A binder for 6-pyruvoyl tetrahydrobiopterin synthase faces a surface where charged, polar and oily side chains lie close together. It must cover nonpolar groups without stranding their polar neighbours away from water. All structures and binding outcomes here are computed predictions, and none has been measured.

Target sequence: MGDPIVYLTRIESFSAAHRLHSLQLSDQDNYEIYGKCNNPNGHGHNYKVEITIKGKVDKQTGMVMNITDLKKIIQETIMEVLDHKNLDQDVPYFKEIVSTTENLSVFIWKQLSSSLPSGMLHCVKIHETDKNIVEFYGEFDKSV

Starting minibinder: QSGLLTAAELRARLRRIRRKYGRQIREAERAGDKKEKKRAQRIMAVFEGPYNFDIREAEAREQ

This is the structural model for those sequences.
């Protein structure tokens, strides 16, 4: 019987402002597609982010990963970068990429994937509101 | 796929970013400006995460 694989989730919250606006679309198309979310003054959300990692339980420590290390990585790569920020104005990634919750999940994945051991990141789950939730498992379509 | 960059192009862009913000960090250290140093470090890290990810993906495609 192989070693157990365990999933560990840490949850954090942050607040950020943004505007839904695509540089790939005309101003009219942006207004029609995004509606109220295209307001040039922006709007904000209280995001909840669930970071799930997976791995073998170390037989000596009993851990998938040291929780203090995971907390520090999330704080430094995600919270300090996003909390109380304007996504479009303060985060270079969103200068030309629309700051949808889907794209935010991809950004967070890329940040964490570069800081975590290879293969350990399982899911980035973002609650934009109580009812609007995005899950990203690191999958990219290769059909193009 | 006109939107995809090669690993070499991505690395070149990342080197330019590292040079720019590395200089800002060193200047802030010399000036004792802890606020500016932290700002430049944060901006560089925000670039490095996605670029390092994209470089790994591009290298896998180019194998």

Each candidate is compared with the baseline, the best design so far. Changes always refer to binder residues. The first baseline has no reliably modelled placement on the target, so its contacts cannot be assigned.

The first candidate, R42K/F47M/F53L, swaps one cation for another and replaces two aromatic rings in the binder's second helix. It seems, in the prediction, to hurt binding. Its placement is also uncertain, so contacts offer no explanation.

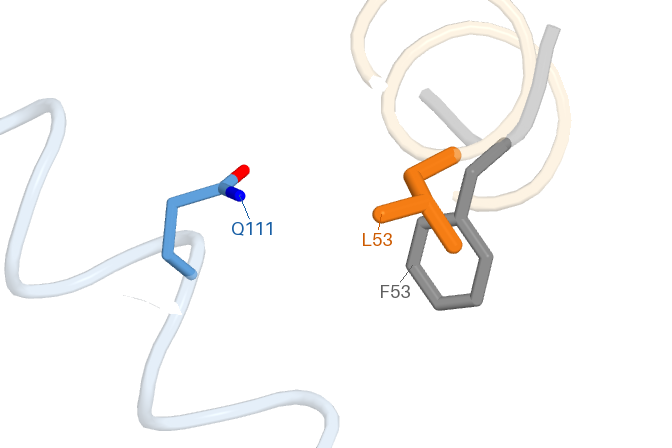
F53L near target Q111, with the old binder overlaid on the new pose; close-ups show old side chains in gray, new ones in orange and target residues in blue. Dashes in these pictures mark polar contacts in a single prediction; the text goes by what most predictions agree on, which may be fewer bonds.

F47L/G49S/D54E, in the same helix, removes a ring, adds a hydroxyl and lengthens an acid. Set against the baseline, it is a weaker predicted binder, again without a dependable pose.

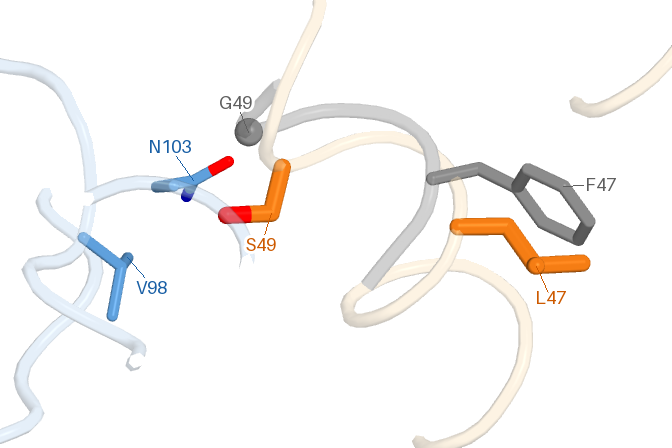
F47L/G49S near target V98 and N103, with the old binder overlaid on the new pose.

R42L/I43K/P50K removes one positive charge from the second helix and adds two. It is a predicted downgrade, and no interface can be assigned.

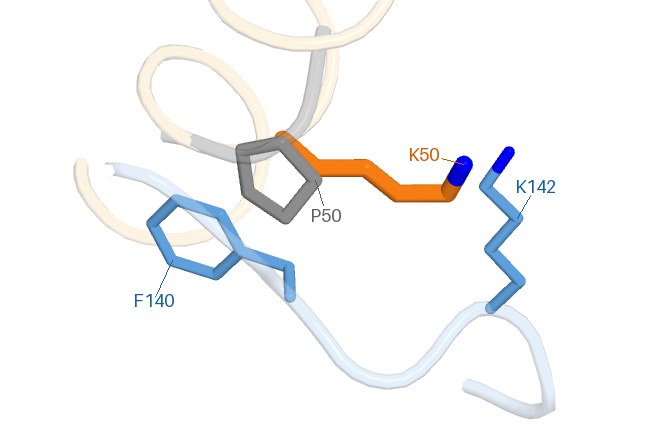
P50K near target F140 and K142, with the old binder overlaid on the new pose.

Q1G/F47Y/D54Y trims the N-terminal residue and places two tyrosines on the second helix. Should the binder carry these, its affinity is expected to fall. The pose stays unresolved.

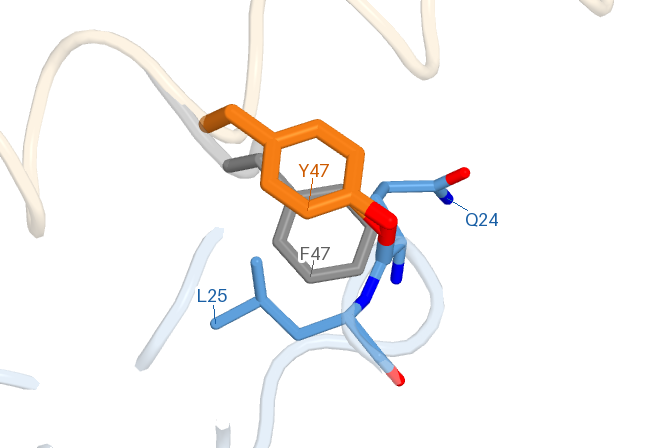
F47Y near target Q24 and L25, with the old binder overlaid on the new pose.

F47R alone replaces an oily ring with a flexible cation. When it is introduced, the modelled complex is weaker. Losing nonpolar surface may matter, but the geometry is too uncertain to tell.

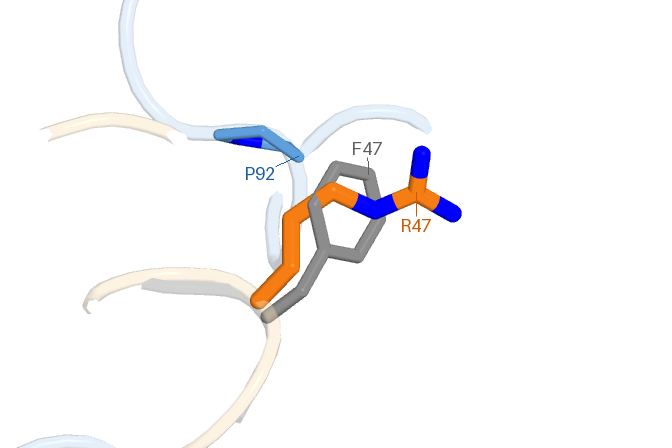
F47R near target P92.

A45Y/P50A/R56H adds two rings to the second helix and removes its proline. The predicted hold on the target loosens, with no trustworthy contacts to interpret.

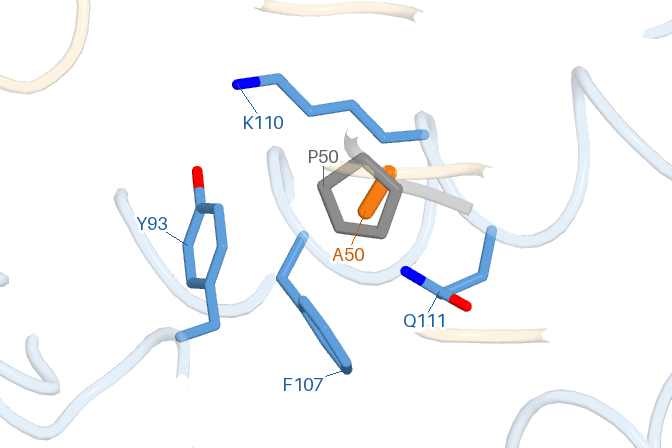
P50A near target Y93, F107, K110 and Q111.

G49R puts a long cationic side chain where the second helix has none. It seems to help predicted binding greatly, and a defined pose appears. R49 lies against target Q111 and S114 and hydrogen-bonds to target S115. Arginine probably supplies both reach and hydrogen-bond donors for this polar patch, and may also steady the helix better than glycine. G49R enters the baseline.

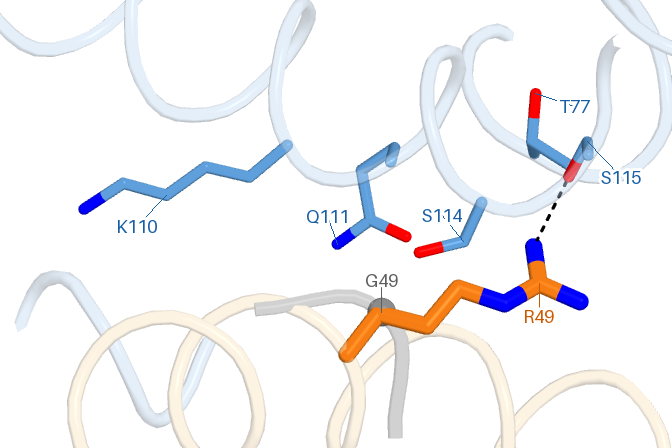
G49R near target T77, K110, Q111, S114 and S115.

S2I/R39E/F53R alters a loop residue grazing target Q24, an arginine grazing target E80, and a ring resting on target K110 and F140. This variant is a far weaker predicted binder, and its pose becomes unreliable. Charge repulsion is plausible, with E39 near target E80 and R53 near target K110, although neither is tested alone.

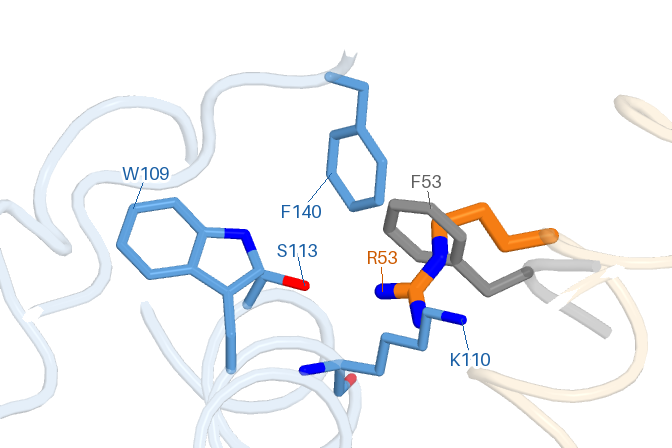
F53R near target W109, K110, S113 and F140, with the variant overlaid on the baseline pose.

The next candidate is R42Y/V46A/E57M. R42 contacts target E76 and forms a salt bridge with target E80. V46 sits against target T77, V81 and Q111, with a backbone hydrogen bond to the last, while E57 has no persistent partner. The combination is a predicted upgrade and joins the baseline.

Y42 keeps the E76 contact without the salt bridge, A46 keeps V81 and the backbone bond, and M57 reaches target F140. Elsewhere, binder Y21 meets target P92, and binder R49 gains a hydrogen bond to target Q111 while giving up its S115 bond and S114 packing. Methionine against an aromatic ring is a plausible benefit, but credit belongs to the set.

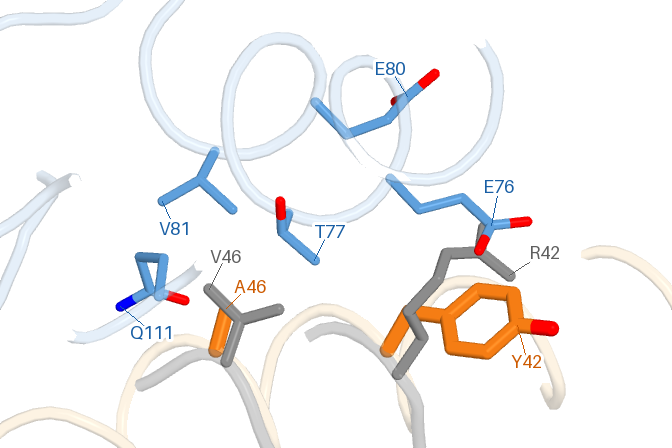
V46A/R42Y near target E76, T77, E80, V81 and Q111.

In Q1I/L5Y/D54M, the outgoing loop residues only brush target Q24 and E96, respectively. D54 touches and hydrogen-bonds to target Y93 and forms a salt bridge with target K110. With these changes, affinity is expected to fall sharply. No stable placement remains, possibly because methionine cannot replace the aspartate's polar interactions.

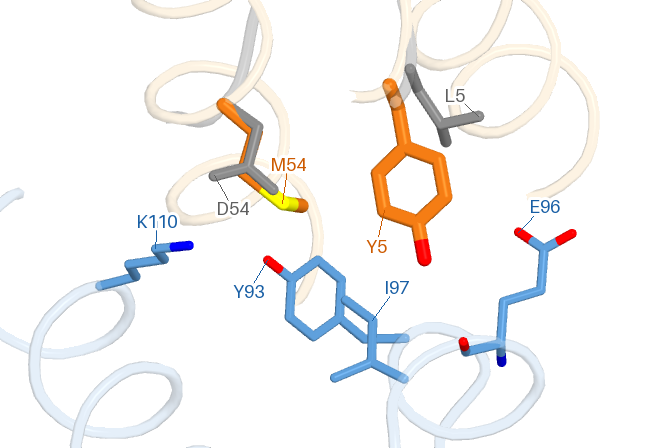
L5Y/D54M near target Y93, E96, I97 and K110, with the variant overlaid on the baseline pose.

S2G/I43L/P50R replaces S2, lightly touching target I97; I43, lightly touching target E80 and V81; and P50, nestled against target Y93, F107 and K110. The modelled complex is much weaker and loses its defined pose. A large cation may fit poorly between aromatic rings and a lysine, though the other changes could contribute.

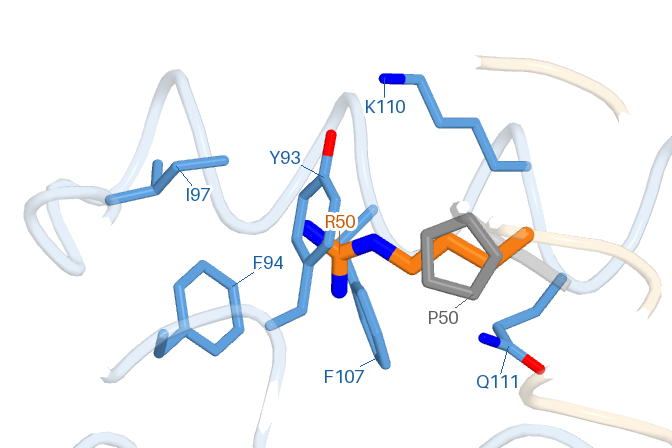
P50R near target Y93, F94, I97, F107, K110 and Q111, with the variant overlaid on the baseline pose.

Q1F/L4T/F53E changes Q1, which skims target Q24; L4, which has no lasting contact; and F53, which covers target K110 and F140. The predicted hold loosens greatly and the placement becomes uncertain. Glutamate might have paired with the lysine, so the result suggests that nonpolar coverage matters more at position 53, with the loop changes as a caveat.

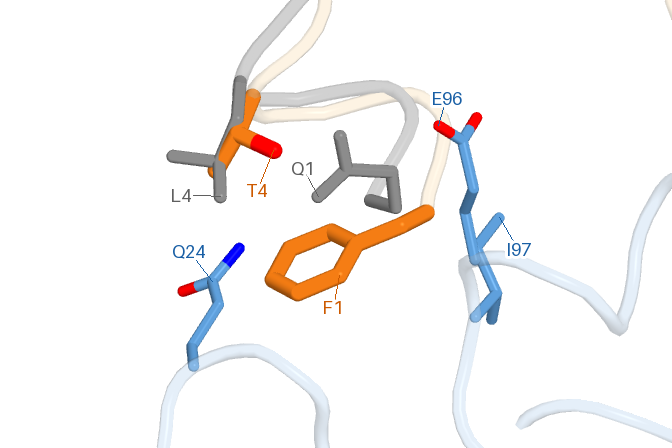
Q1F/L4T near target Q24, E96 and I97, with the variant overlaid on the baseline pose.

R13H/Y21L/D54Y involves both helices. In the first, R13 forms a salt bridge with target E96 and Y21 leans on target P92; in the second, D54 engages target Y93 and K110. The set seems to hurt predicted binding severely, leaving no credible pose. Removing both ion pairs could explain this, as could losing the ring at position 21.

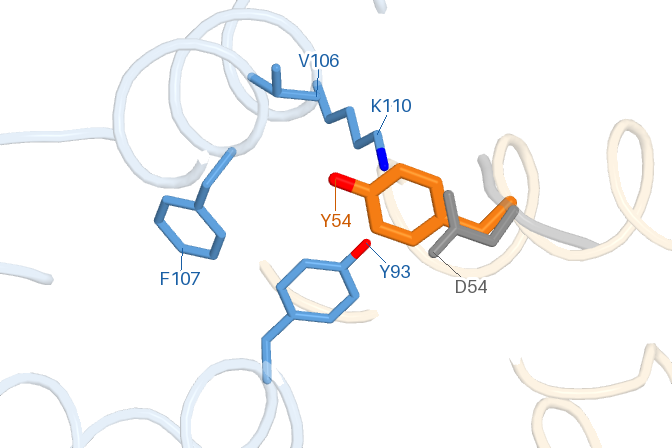
D54Y near target Y93, V106, F107 and K110, with the variant overlaid on the baseline pose.

A46S adds a hydroxyl to the alanine that touches target V81 and bonds through its backbone to target Q111. The variant is a weaker predicted binder. S46 retains the backbone bond but loses V81. Binder F53 gains target W109 and S113, yet binder R49 loses its hydrogen bond to Q111 and binder D54 leaves target Y93. A nonpolar side chain, whether alanine or the earlier valine, probably suits the neighbouring V81 better.

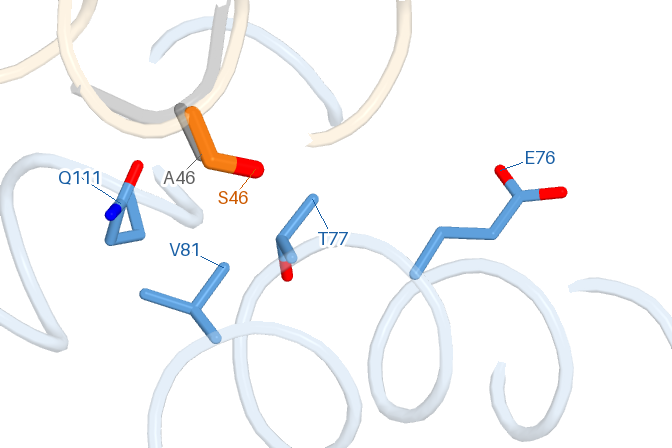
A46S near target E76, T77, V81 and Q111.

Y42R/R49G/P50V restores two starting residues and replaces the proline. Y42 contacts target E76, R49 lies along target Q111 and hydrogen-bonds to it and S114, and P50 meets target Y93, F107 and K110. This is a large predicted downgrade, with no dependable pose. Loss of R49 is the likeliest cause, given its earlier effect alone, so little can be concluded about V50.

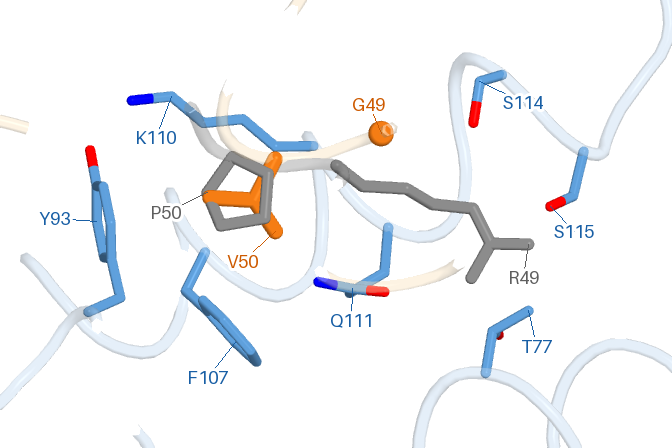
P50V/R49G near target T77, Y93, F107, K110, Q111, S114 and S115, with the variant overlaid on the baseline pose.

In K38R/F47M/P50V, K38 has no regular partner, F47 rests on target V81, V91 and P92, and P50 occupies the patch formed by target Y93, F107 and K110. Should the binder carry these changes, its affinity is expected to rise substantially. All three enter the baseline.

R38 remains unengaged, M47 contacts target P92 and Y93, and V50 keeps the proline's partners. The pose shifts, bringing binder Y42, I43 and R49 against target E80, P92 and T77, respectively. Binder I17 leaves target P92, binder Y51 leaves target Y93, and binder D54 loses its hydrogen bond to Y93. Valine may fill the patch while restoring a backbone NH to the helix, and flexible methionine may ease the shift. Neither is isolated, and both appeared in losing candidates that lacked R49, which suggests that context matters.

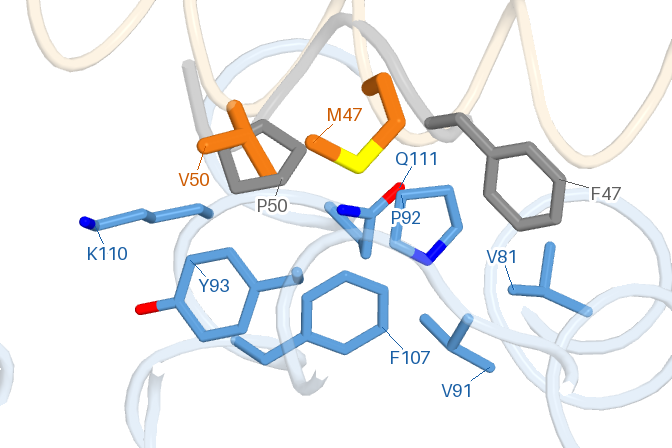
P50V/F47M near target V81, V91, P92, Y93, F107, K110 and Q111.

Q1K/A46N/F53H replaces Q1, which contacts target E96; A46, beside target V81 and Q111; and F53, now spanning target W109, K110, S113 and F140. The modelled complex is far weaker and cannot be placed reliably. More polar side chains at positions 46 and 53 probably suit these contacts poorly, consistent with earlier candidates, though their effects cannot be separated from Q1K.

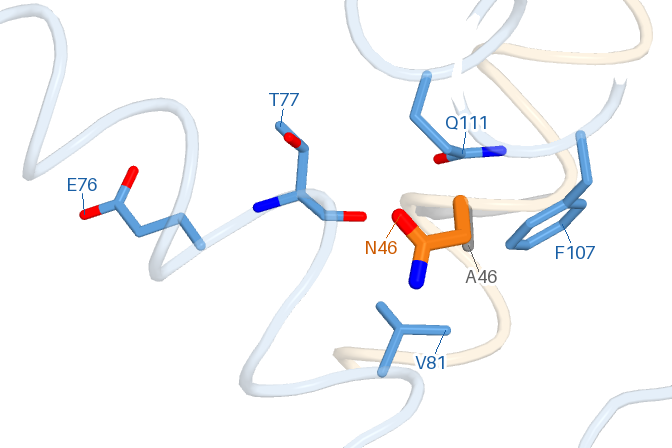
A46N near target E76, T77, V81, F107 and Q111, with the variant overlaid on the baseline pose.

L4A shortens a loop residue with no sustained target contact. The predicted hold is essentially unchanged. A4 is likewise unengaged, which probably explains the indifference, and the baseline keeps L4.

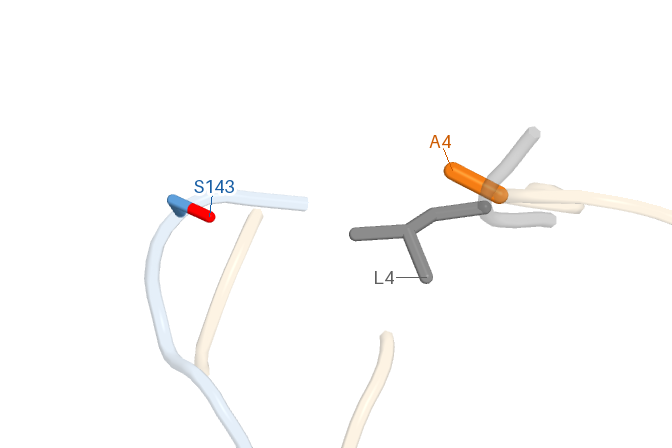
L4A near target S143.

The best design overall carries K38R/R42Y/V46A/F47M/G49R/P50V/E57M. It is predicted to bind far better than the start, through a confidently modelled interface.

Final sequence: QSGLLTAAELRARLRRIRRKYGRQIREAERAGDKKEKRRAQYIMAAMERVYNFDIRMAEAREQ

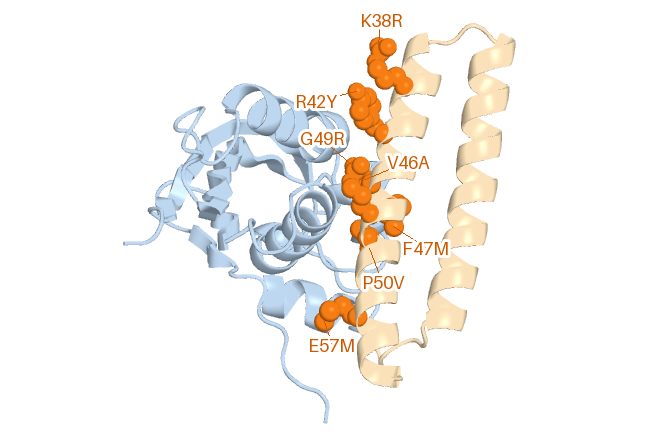
The whole final complex, with the target pale blue, the binder pale orange and side chains that differ from the start as orange spheres.

The predictions favor a binder whose second helix presents a mostly nonpolar face with a few well-placed polar groups. The best-supported choices are arginine at binder position 49, reaching target T77 and Q111, and a small nonpolar residue at 46, beside target V81. Evidence from combined changes supports valine at 50 against target Y93, F107 and K110, phenylalanine at 53 across target W109, K110, S113 and F140, and aspartate at 54 paired with target K110. Around this core, binder Y42 covers target E76 and E80, binder Y21, I43 and M47 gather on target P92, and binder M57 meets target F140. The predictions disfavor glycine at 49, polar side chains at 46 and, less certainly, charge at 47 or 50, polar replacements at 53 and loss of the aspartate at 54.